Designing a minibinder against a bacterial integrase core domain protein

The target, a bacterial integrase core domain protein: MVERDFRAGGPNELWLTDITEFKLPSEEKAYLSPVIDCFDGLVVSWRIGRRPNAALANGSLEDACRTLAPGQRPVCHSDRGCHYRWPGWIGICEGNGLVRSTSRKGCSPDNSACEGFFGRLKNEFFYHRDWSGVTMESFMELLDEYIRFYNERRKKQSLGWMSPMQYRISKGLAA

The starting binder, 64 residues long: QEEDEYYYSYAALQDRRSRFFSSSILAAIEELAREADSGDDDDEDAAAETARSFFDKLYDLLVQ

The two are predicted to dock like this:
């Protein structure tokens, strides 16, 4: 499934967000809420926690908004999940000038950036590795390291076999 | 602040990482990263295998 569908023309034009779950052998669960830039698939911000609550989603969005230069107003696309309809989420979007977009408001952008990220994360990091006896704290720190690796070093065909950060450097868009 | 929340932005989170990992483990992570960069990943299977290998080694450092 090759994805060359929708890609923004520059950073901070279109963000995608979603929450994914990891169930450990202990029956404990971890949740990841990333904000992903459709320009290059860079994970702009993320939060990892034990509950899929509003604080997880709102926190990752607030962190992403702190990276914006004045005048940048990305469209923030999400599914129809209840977290994205709560006053806290709406307040963050309004306070930062974001345009909210959801799946049910007509033709939505292809969610391929999230699917590509979650798919690679699950197959490269989570599946086929023994998590028995691994503490949730160690799991979360390893998960954080995967996202850093993804941004900095995981080469992608759509970027000419560069990582998201290498791609931004090659375009003169990152320090 | 809830105990279950971590928040990371690309720029803001180096201090948390330094609190969890010792300086010797951070140095080992950087060496693993340089090894991963030396690979010639020009197809998806190679890029995926580089990622899996990196995390096999990092897992071994942390999980014993």
């Amino acid at each position: 499934m090759v994805e060359r569908d929708f890609r923004a023309g520059g950073p901070n034009e279109l963000w995608l967000t979603d929450i994914t779950e990891f169930k450990l052998p202990s029956e404990e669960k971890a949740y990841l809420s990333p904000v992903i830039d459709c320009f290059d698939g860079l994970v702009v911000s993320w939060r990892i926690g034990r509950r899929p609550n509003a604080a997880l989603a709102n926190g990752s969005l607030e962190d992403a908004c702190r990276t914006l230069a004045p005048g940048q107003r990305p469209v923030c696309h999400s599914d129809r999940g209840c977290h994205y309809r709560w006053p806290g989420w709406i307040g963050i979007c309004e306070g930062n000038g974001l345009v909210r977009s959801t799946s049910r408001k007509g033709c939505s952008p292809d969610n391929s950036a999230c699917e590509g990220f979650f798919g690679r994360l699950k197959n490269e990091f989570f599946y086929h590795r023994d998590w028995s006896g691994v503490t949730m704290e160690s799991f979360m720190e390893l998960l954080d390291e995967y996202i850093r690796f993804y941004n900095e070093r995981r080469k992608k065909q759509s970027l000419g076999w560069m990582s998201p950060m290498q791609y931004r450097i090659s375009k003169g868009l990152a320090a | 602040q809830e105990e279950d929340e971590y928040y990371y932005s690309y720029a803001a989170l180096q201090d948390r990482r330094s609190r969890f990992f010792s300086s010797s483990i951070l140095a080992a992570i950087e060496e693993l990263a340089r090894e991963a960069d030396s690979g010639d990943d020009d197809d998806e299977d190679a890029a995926a295998e580089t990622a899996r290998s990196f995390f096999d080694k990092l897992y071994d450092l942390l999980v014993q």

The site centers on a helical surface of the target, where hydrophobic F125, L142, Y146 and F149 lie among charged residues such as R120, E124, E145 and R154. A target strand including W46 to I48 forms one border. The binder has three helices and a short strand. Every structure and binding change described here is computed, not measured. Each trial modifies the parent sequence, meaning the best design so far, and residues belong to the binder unless marked as the target's.

1. With Y6M/R17K/A48G installed, the design is predicted to be an inferior binder. In helix 1, R17 forms a salt bridge with target E145, whereas the shorter lysine finds no steady partner and R19 takes over the bridge. Strand residue 6 moves from target I48 to target E137 and M140, and glycine at 48 loosens the contact of helix 3 with target E124. Any of these could contribute.

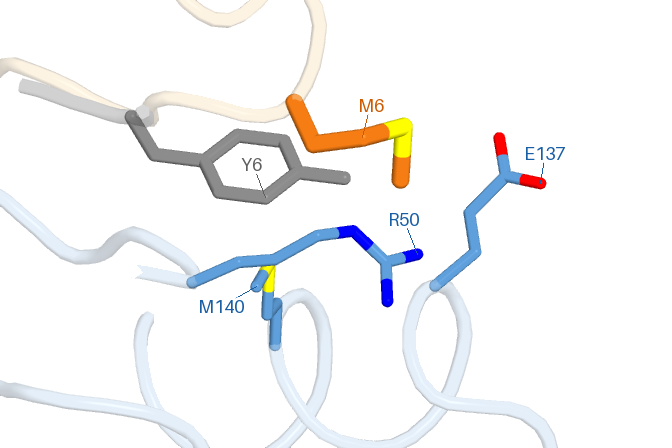
Y6M near target R50, E137 and M140, with the old side chain in gray, the new one in orange and target residues in blue. These views use one predicted model apiece and draw its polar contacts as dashes; a bond that most other predictions lack is treated as absent in the text.

2. What happens to predicted binding with D4A/A36M is that it goes down. Alanine removes the salt bridge between loop residue D4 and target R51. In helix 2, methionine reaches target F149 and R153, but D37 stops resting against that arginine and G39 loses its backbone hydrogen bond to target K155. The added bulk may unsettle its neighbors.

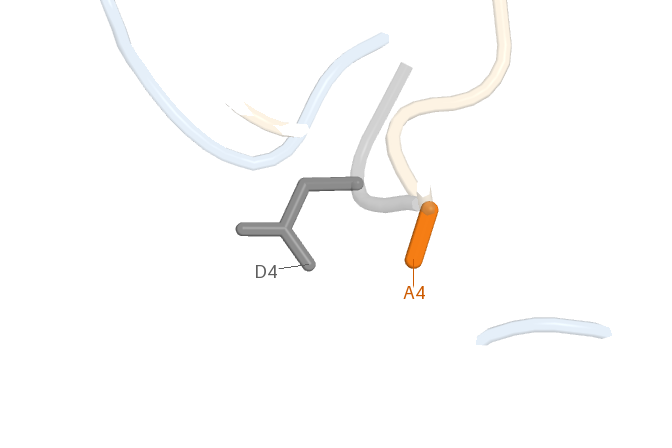
D4A, with no target residue close enough to be drawn.

3. The prediction for E44R/F54T reads: probably a far worse binder. In the parent's helix 3, E44 pairs with target R120 and R154, and F54 lies against target F149. The variant cannot be placed reliably, but a positive charge between two arginines and the loss of an aromatic contact are both plausible causes.

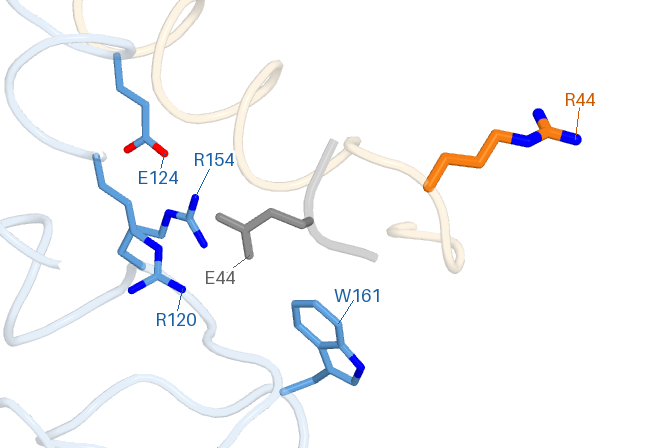
E44R laid onto the parent's pose, with target R120, E124, R154 and W161.

4. Carrying E5Y/F54Y, the binder is expected to attach less firmly. Loop residue 5 trades a glancing contact with target I48 for a place against target A69, and Y10 loses its hydrogen bond to target E152. Y54 still meets target F149, though its added hydroxyl may suit that hydrophobic surface poorly.

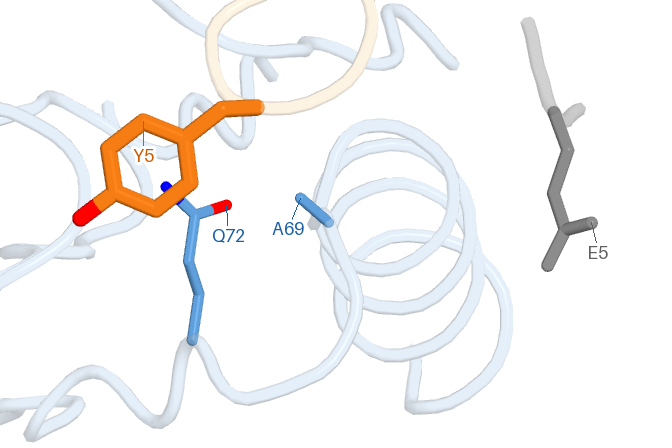
E5Y with target A69 and Q72.

5. With S9H/F54I/F55Y installed, the computed result is a far inferior binder, with no dependable placement. Loop residue S9 only grazes the target in the parent, whereas F55 in helix 3 nestles among target F125, E145, Y146 and F149. Burying a hydroxyl there could be costly, as could removing the neighboring ring at 54.

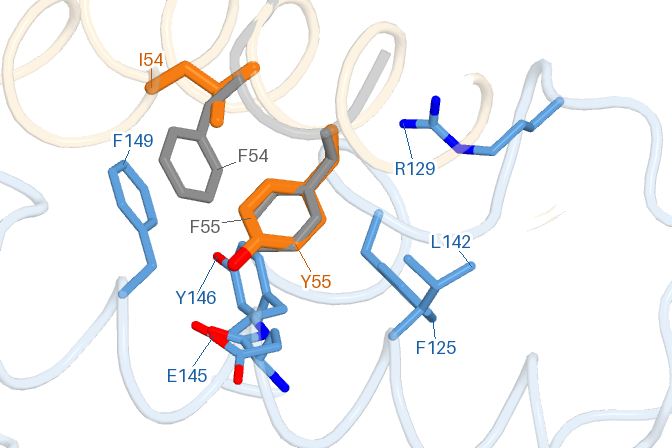
F55Y and F54I with target F125, E145, Y146 and F149.

6. Modelled binding with E5L/D41Y/V63W stays about where it was. L5 remains marginal, tyrosine at loop position 41 settles against target K155 and W161, and tryptophan at the end of helix 3 reaches beyond target V134 to target S138 and L142. Meanwhile, L58 loses touch with target E145. The larger side chains bring no net benefit, so the parent sequence stays.

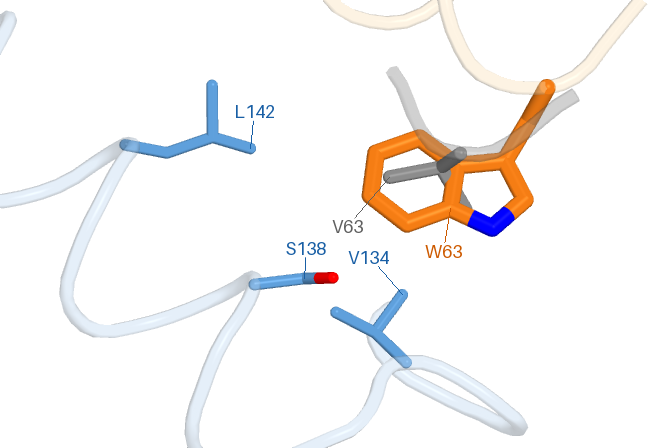
V63W with target V134, S138 and L142.

7. For E2D/E3A/R52T, the forecast is probably a worse binder. Positions 2 and 3 have little contact with the target before or after. In helix 3, threonine keeps the backbone hydrogen bond to target R129 but leans on target H128 in place of target E124. Removing a positive side chain from beside that glutamate may be the cost.

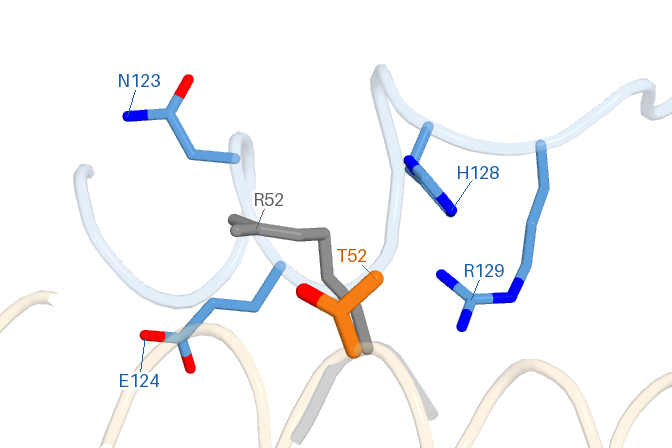
R52T with target N123, E124, H128 and R129.

8. Carrying D42E/E44Q, the binder is predicted to hold far less firmly. Both new side chains touch target W161, and Q44 hydrogen-bonds to target Q157, but the salt bridges to target R120 and R154 are gone. Glutamine is about the size of glutamate, so the missing charge is the likely cause, although the loop substitution at 42 cannot be excluded.

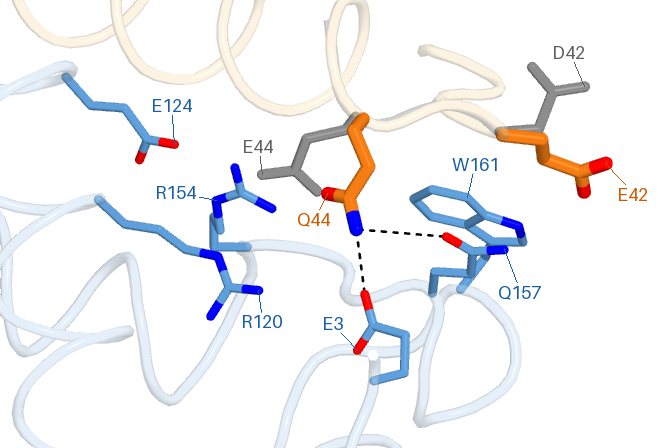
E44Q and D42E with target R120, R154, Q157 and W161.

9. With Y8F/I29F/A47Q in place, an inferior binder is expected. Strand residue 8 gives up its backbone pairing with target W46 and touches target D63. F29 in helix 2 meets target E145 while R17 fits less closely against it, and residue 47 in helix 3 leaves target R154 for target K155 and W161. The new contacts seem not to repay those displaced.

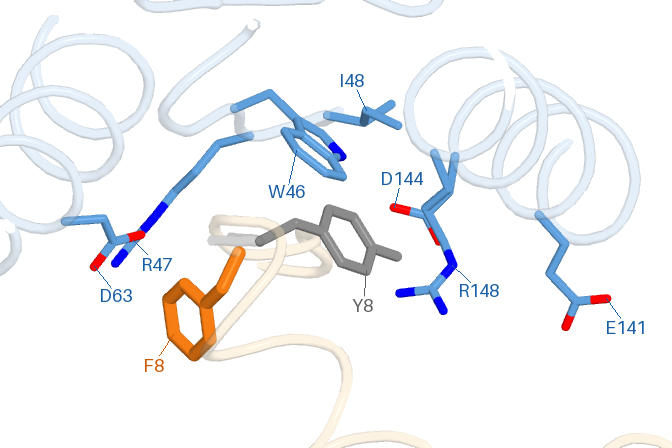
Y8F with target W46, R47, I48 and D63.

10. With A47Q/A51I, predicted binding falls. Both helix 3 positions gain contacts: glutamine hydrogen-bonds to the backbone of target K155, and isoleucine adds target R154 to its existing partners, target E124 and F149. These gains do not explain the result, though small alanines may let the helix sit more comfortably.

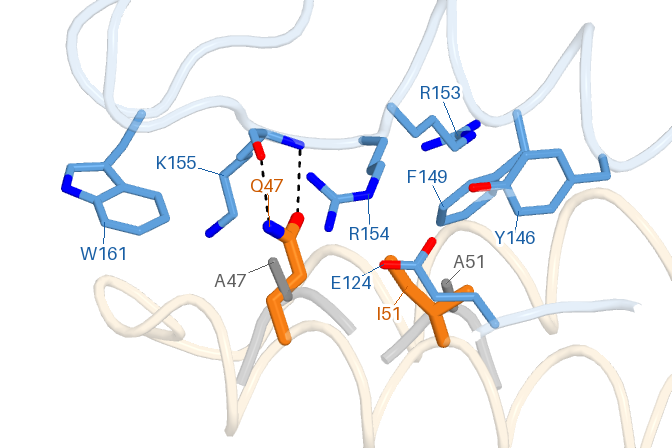
A51I and A47Q with target E124, F149, R154 and K155.

11. The computed verdict on Y8T/A36L/R52Q is probably a worse binder. T8 touches target R47 but lacks the backbone bond to target W46. L36 reaches target F149 while D37 loses its snug fit against target R153, as in trial 2. Q52 keeps the arginine's contacts without its charge, again suggesting that a positive residue suits the vicinity of target E124.

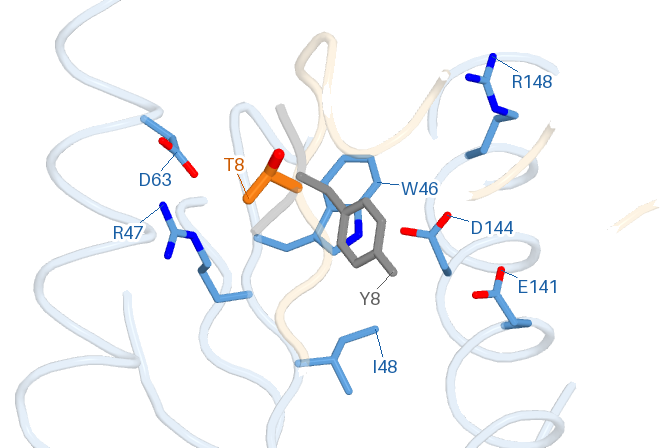
Y8T with target W46, R47 and I48.

12. Carrying Y7M/A48Y/D56L, the binder is modelled as attaching less firmly. Strand residue 7 loses its faint contacts, while Y48 extends to target N123 and R52 gains hydrogen bonds to the target backbone. Leucine, however, removes the salt bridge from D56 in helix 3 to target R129, which may outweigh those gains.

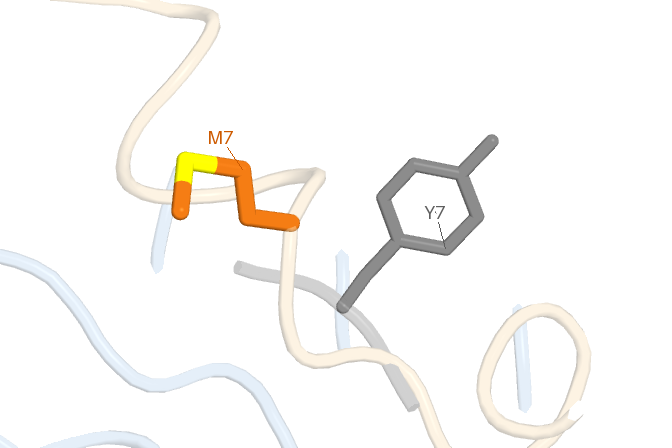
Y7M, with no target residue near enough to show.

13. With S9A/D43S installed, the design is predicted to be a superior binder. Both positions lie in loops: residue 9 stops brushing target W46 and D63, and residue 43 still only skims target W161. Y10 lets go of target E152 and D37 fits less closely against target R153, so neither contact appears essential. The contacts do not explain the gain. Both substitutions enter the parent sequence.

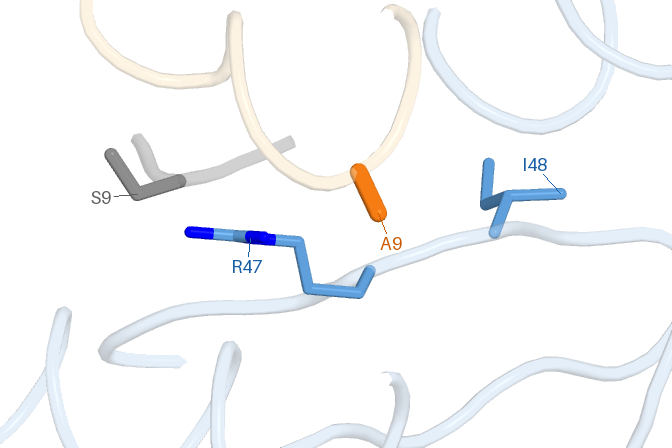
S9A with target R47 and I48.

14. What happens to computed binding with Y7S/Y8G/L62V is that it stays roughly level. In this parent the two strand tyrosines hardly engage the target, which may be why their rings can go. In helix 3, valine preserves the leucine's contact with target L142. The parent sequence is unchanged.

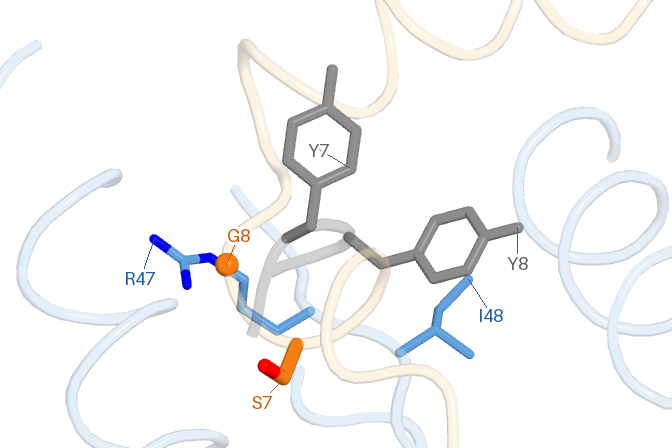
Y8G and Y7S with target R47 and I48.

15. The prediction for R17T/S43Q/E44K reads: probably a much worse binder. No trustworthy bound arrangement emerges. S43 is peripheral, but the other substitutions remove the side chains that form salt bridges with target E145, R120 and R154. Lysine at 44 would also face two positive residues, so a need for negative charge fits all three replacements tried there.

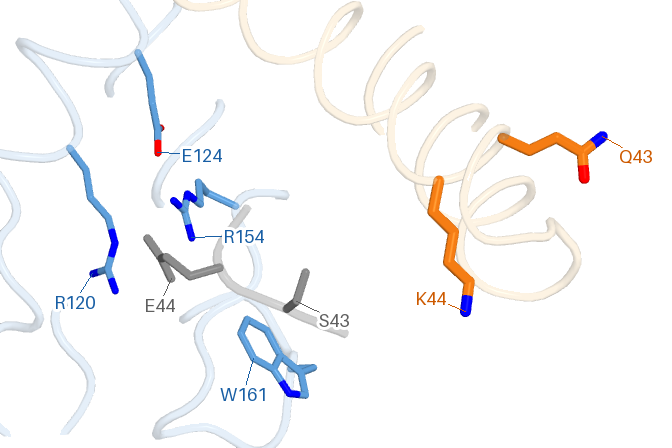
E44K and S43Q laid onto the parent's pose, with target R120, E124, R154 and W161.

16. Carrying Q14E/G39V/L62V, the binder is expected to attach more firmly. Q14 in helix 1 has no steady partner, whereas glutamate forms a salt bridge with target R148, perhaps offsetting the repulsion between that arginine and the binder's R17. V39 keeps the loop's backbone hydrogen bond to target K155, which D41 now also touches, and V62 still meets target L142. The new bridge is an appealing explanation, but it is not tested alone. All three substitutions join the parent sequence.

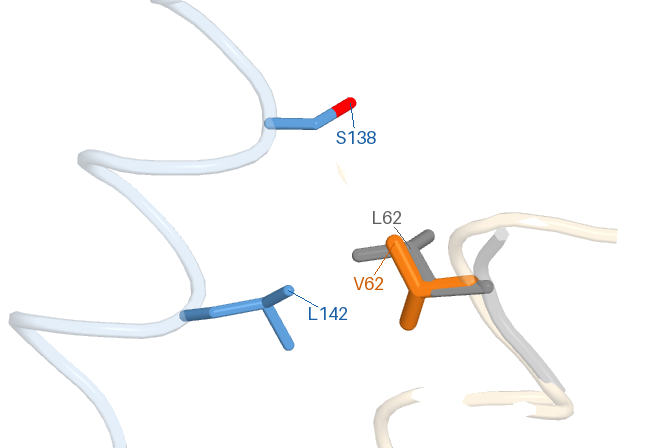
L62V with target S138 and L142.

17. With Y7F/L58T installed, the modelled binder is inferior. Residue 7 moves from target R47 to target I48, M140, E141 and D144, while R16 loses its salt bridge to target E141. In helix 3, L58 covers target L142 and E145, but the smaller, polar threonine scarcely reaches the leucine. Either the rearrangement or the thinner hydrophobic contact could be responsible.

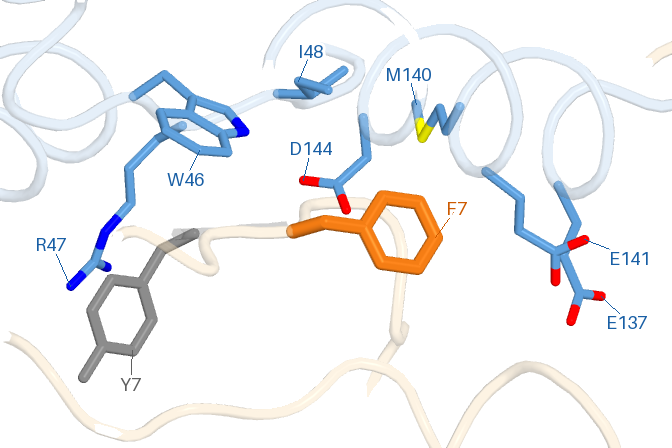
Y7F with target R47, I48, M140, E141 and D144.

18. Predicted binding with Y6I/Y8G stays essentially put. I6 retains the backbone hydrogen bond to target I48 and the contact with target M140. G8 gives up the ring's contacts with target I48 and D144 but pairs with the backbone of target W46. This strand may rely more on its backbone than on these rings. Neither substitution is kept.

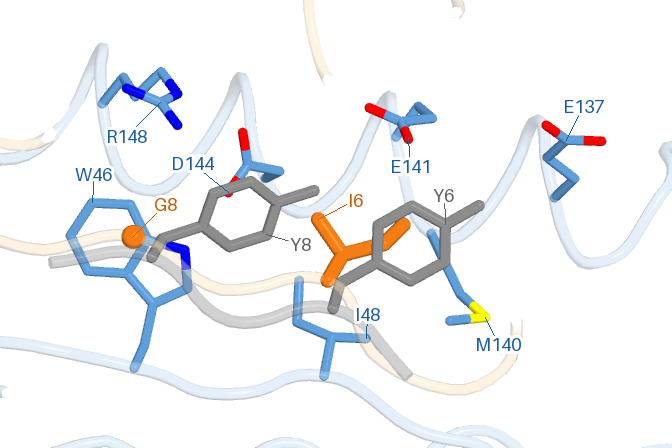
Y6I and Y8G with target W46, I48, M140 and D144.

19. For R16L/S43G/F55W, the forecast is probably a far worse binder, and its position on the target is uncertain. Leucine cannot form the salt bridge that R16 makes with target E141, and glycine may loosen the loop. Tryptophan may be too large for the space among target F125, Y146 and F149, consistent with the result for tyrosine in trial 5.

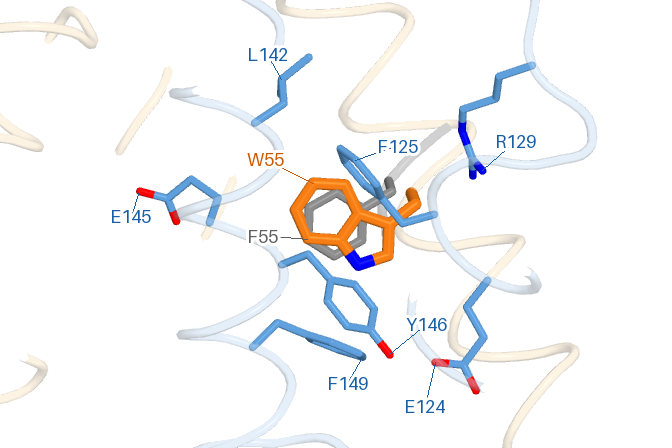
F55W with target F125, L142, Y146 and F149.

The best design by prediction comes from trial 16 and carries S9A/Q14E/G39V/D43S/L62V: QEEDEYYYAYAALEDRRSRFFSSSILAAIEELAREADSVDDDSEDAAAETARSFFDKLYDLVVQ

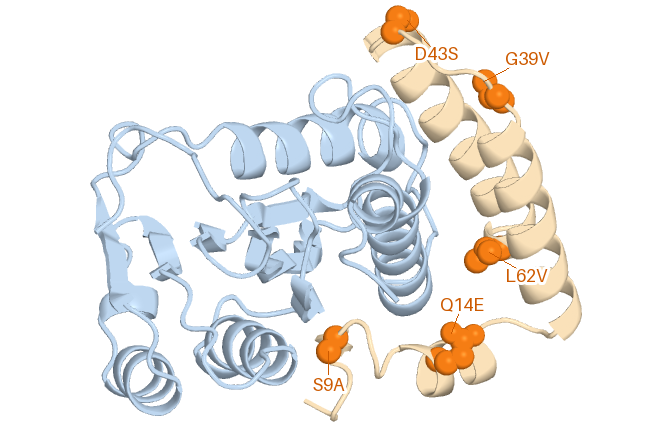
The final complex, with the target in pale blue, the binder in pale orange and side chains that differ from the start as orange spheres.

The predictions favor an interface built on helix 3, although every trial combines substitutions, so lessons about single positions are inferences. The strongest preferences are for a negative side chain at 44, facing target R120 and R154, and for phenylalanine at 55, among the target's aromatic rings. Around these, the favored designs keep hydrophobic F54 and L58, alanines at 47, 48 and 51, R52 beside target E124, and D56 paired with target R129. Position 62 accepts leucine or valine.

In helix 1, the predictions favor complementary charges, with E14, R16 and R17 facing target R148, E141 and E145 respectively. The strand pairs with the target through its backbone and can tolerate smaller side chains at 6 and 8. The changes to avoid are neutralizing or reversing the charge at 44, enlarging the ring at 55, making 54 or 58 more polar, and adding bulk at 36 or on the alanine face of helix 3 merely to gain contacts.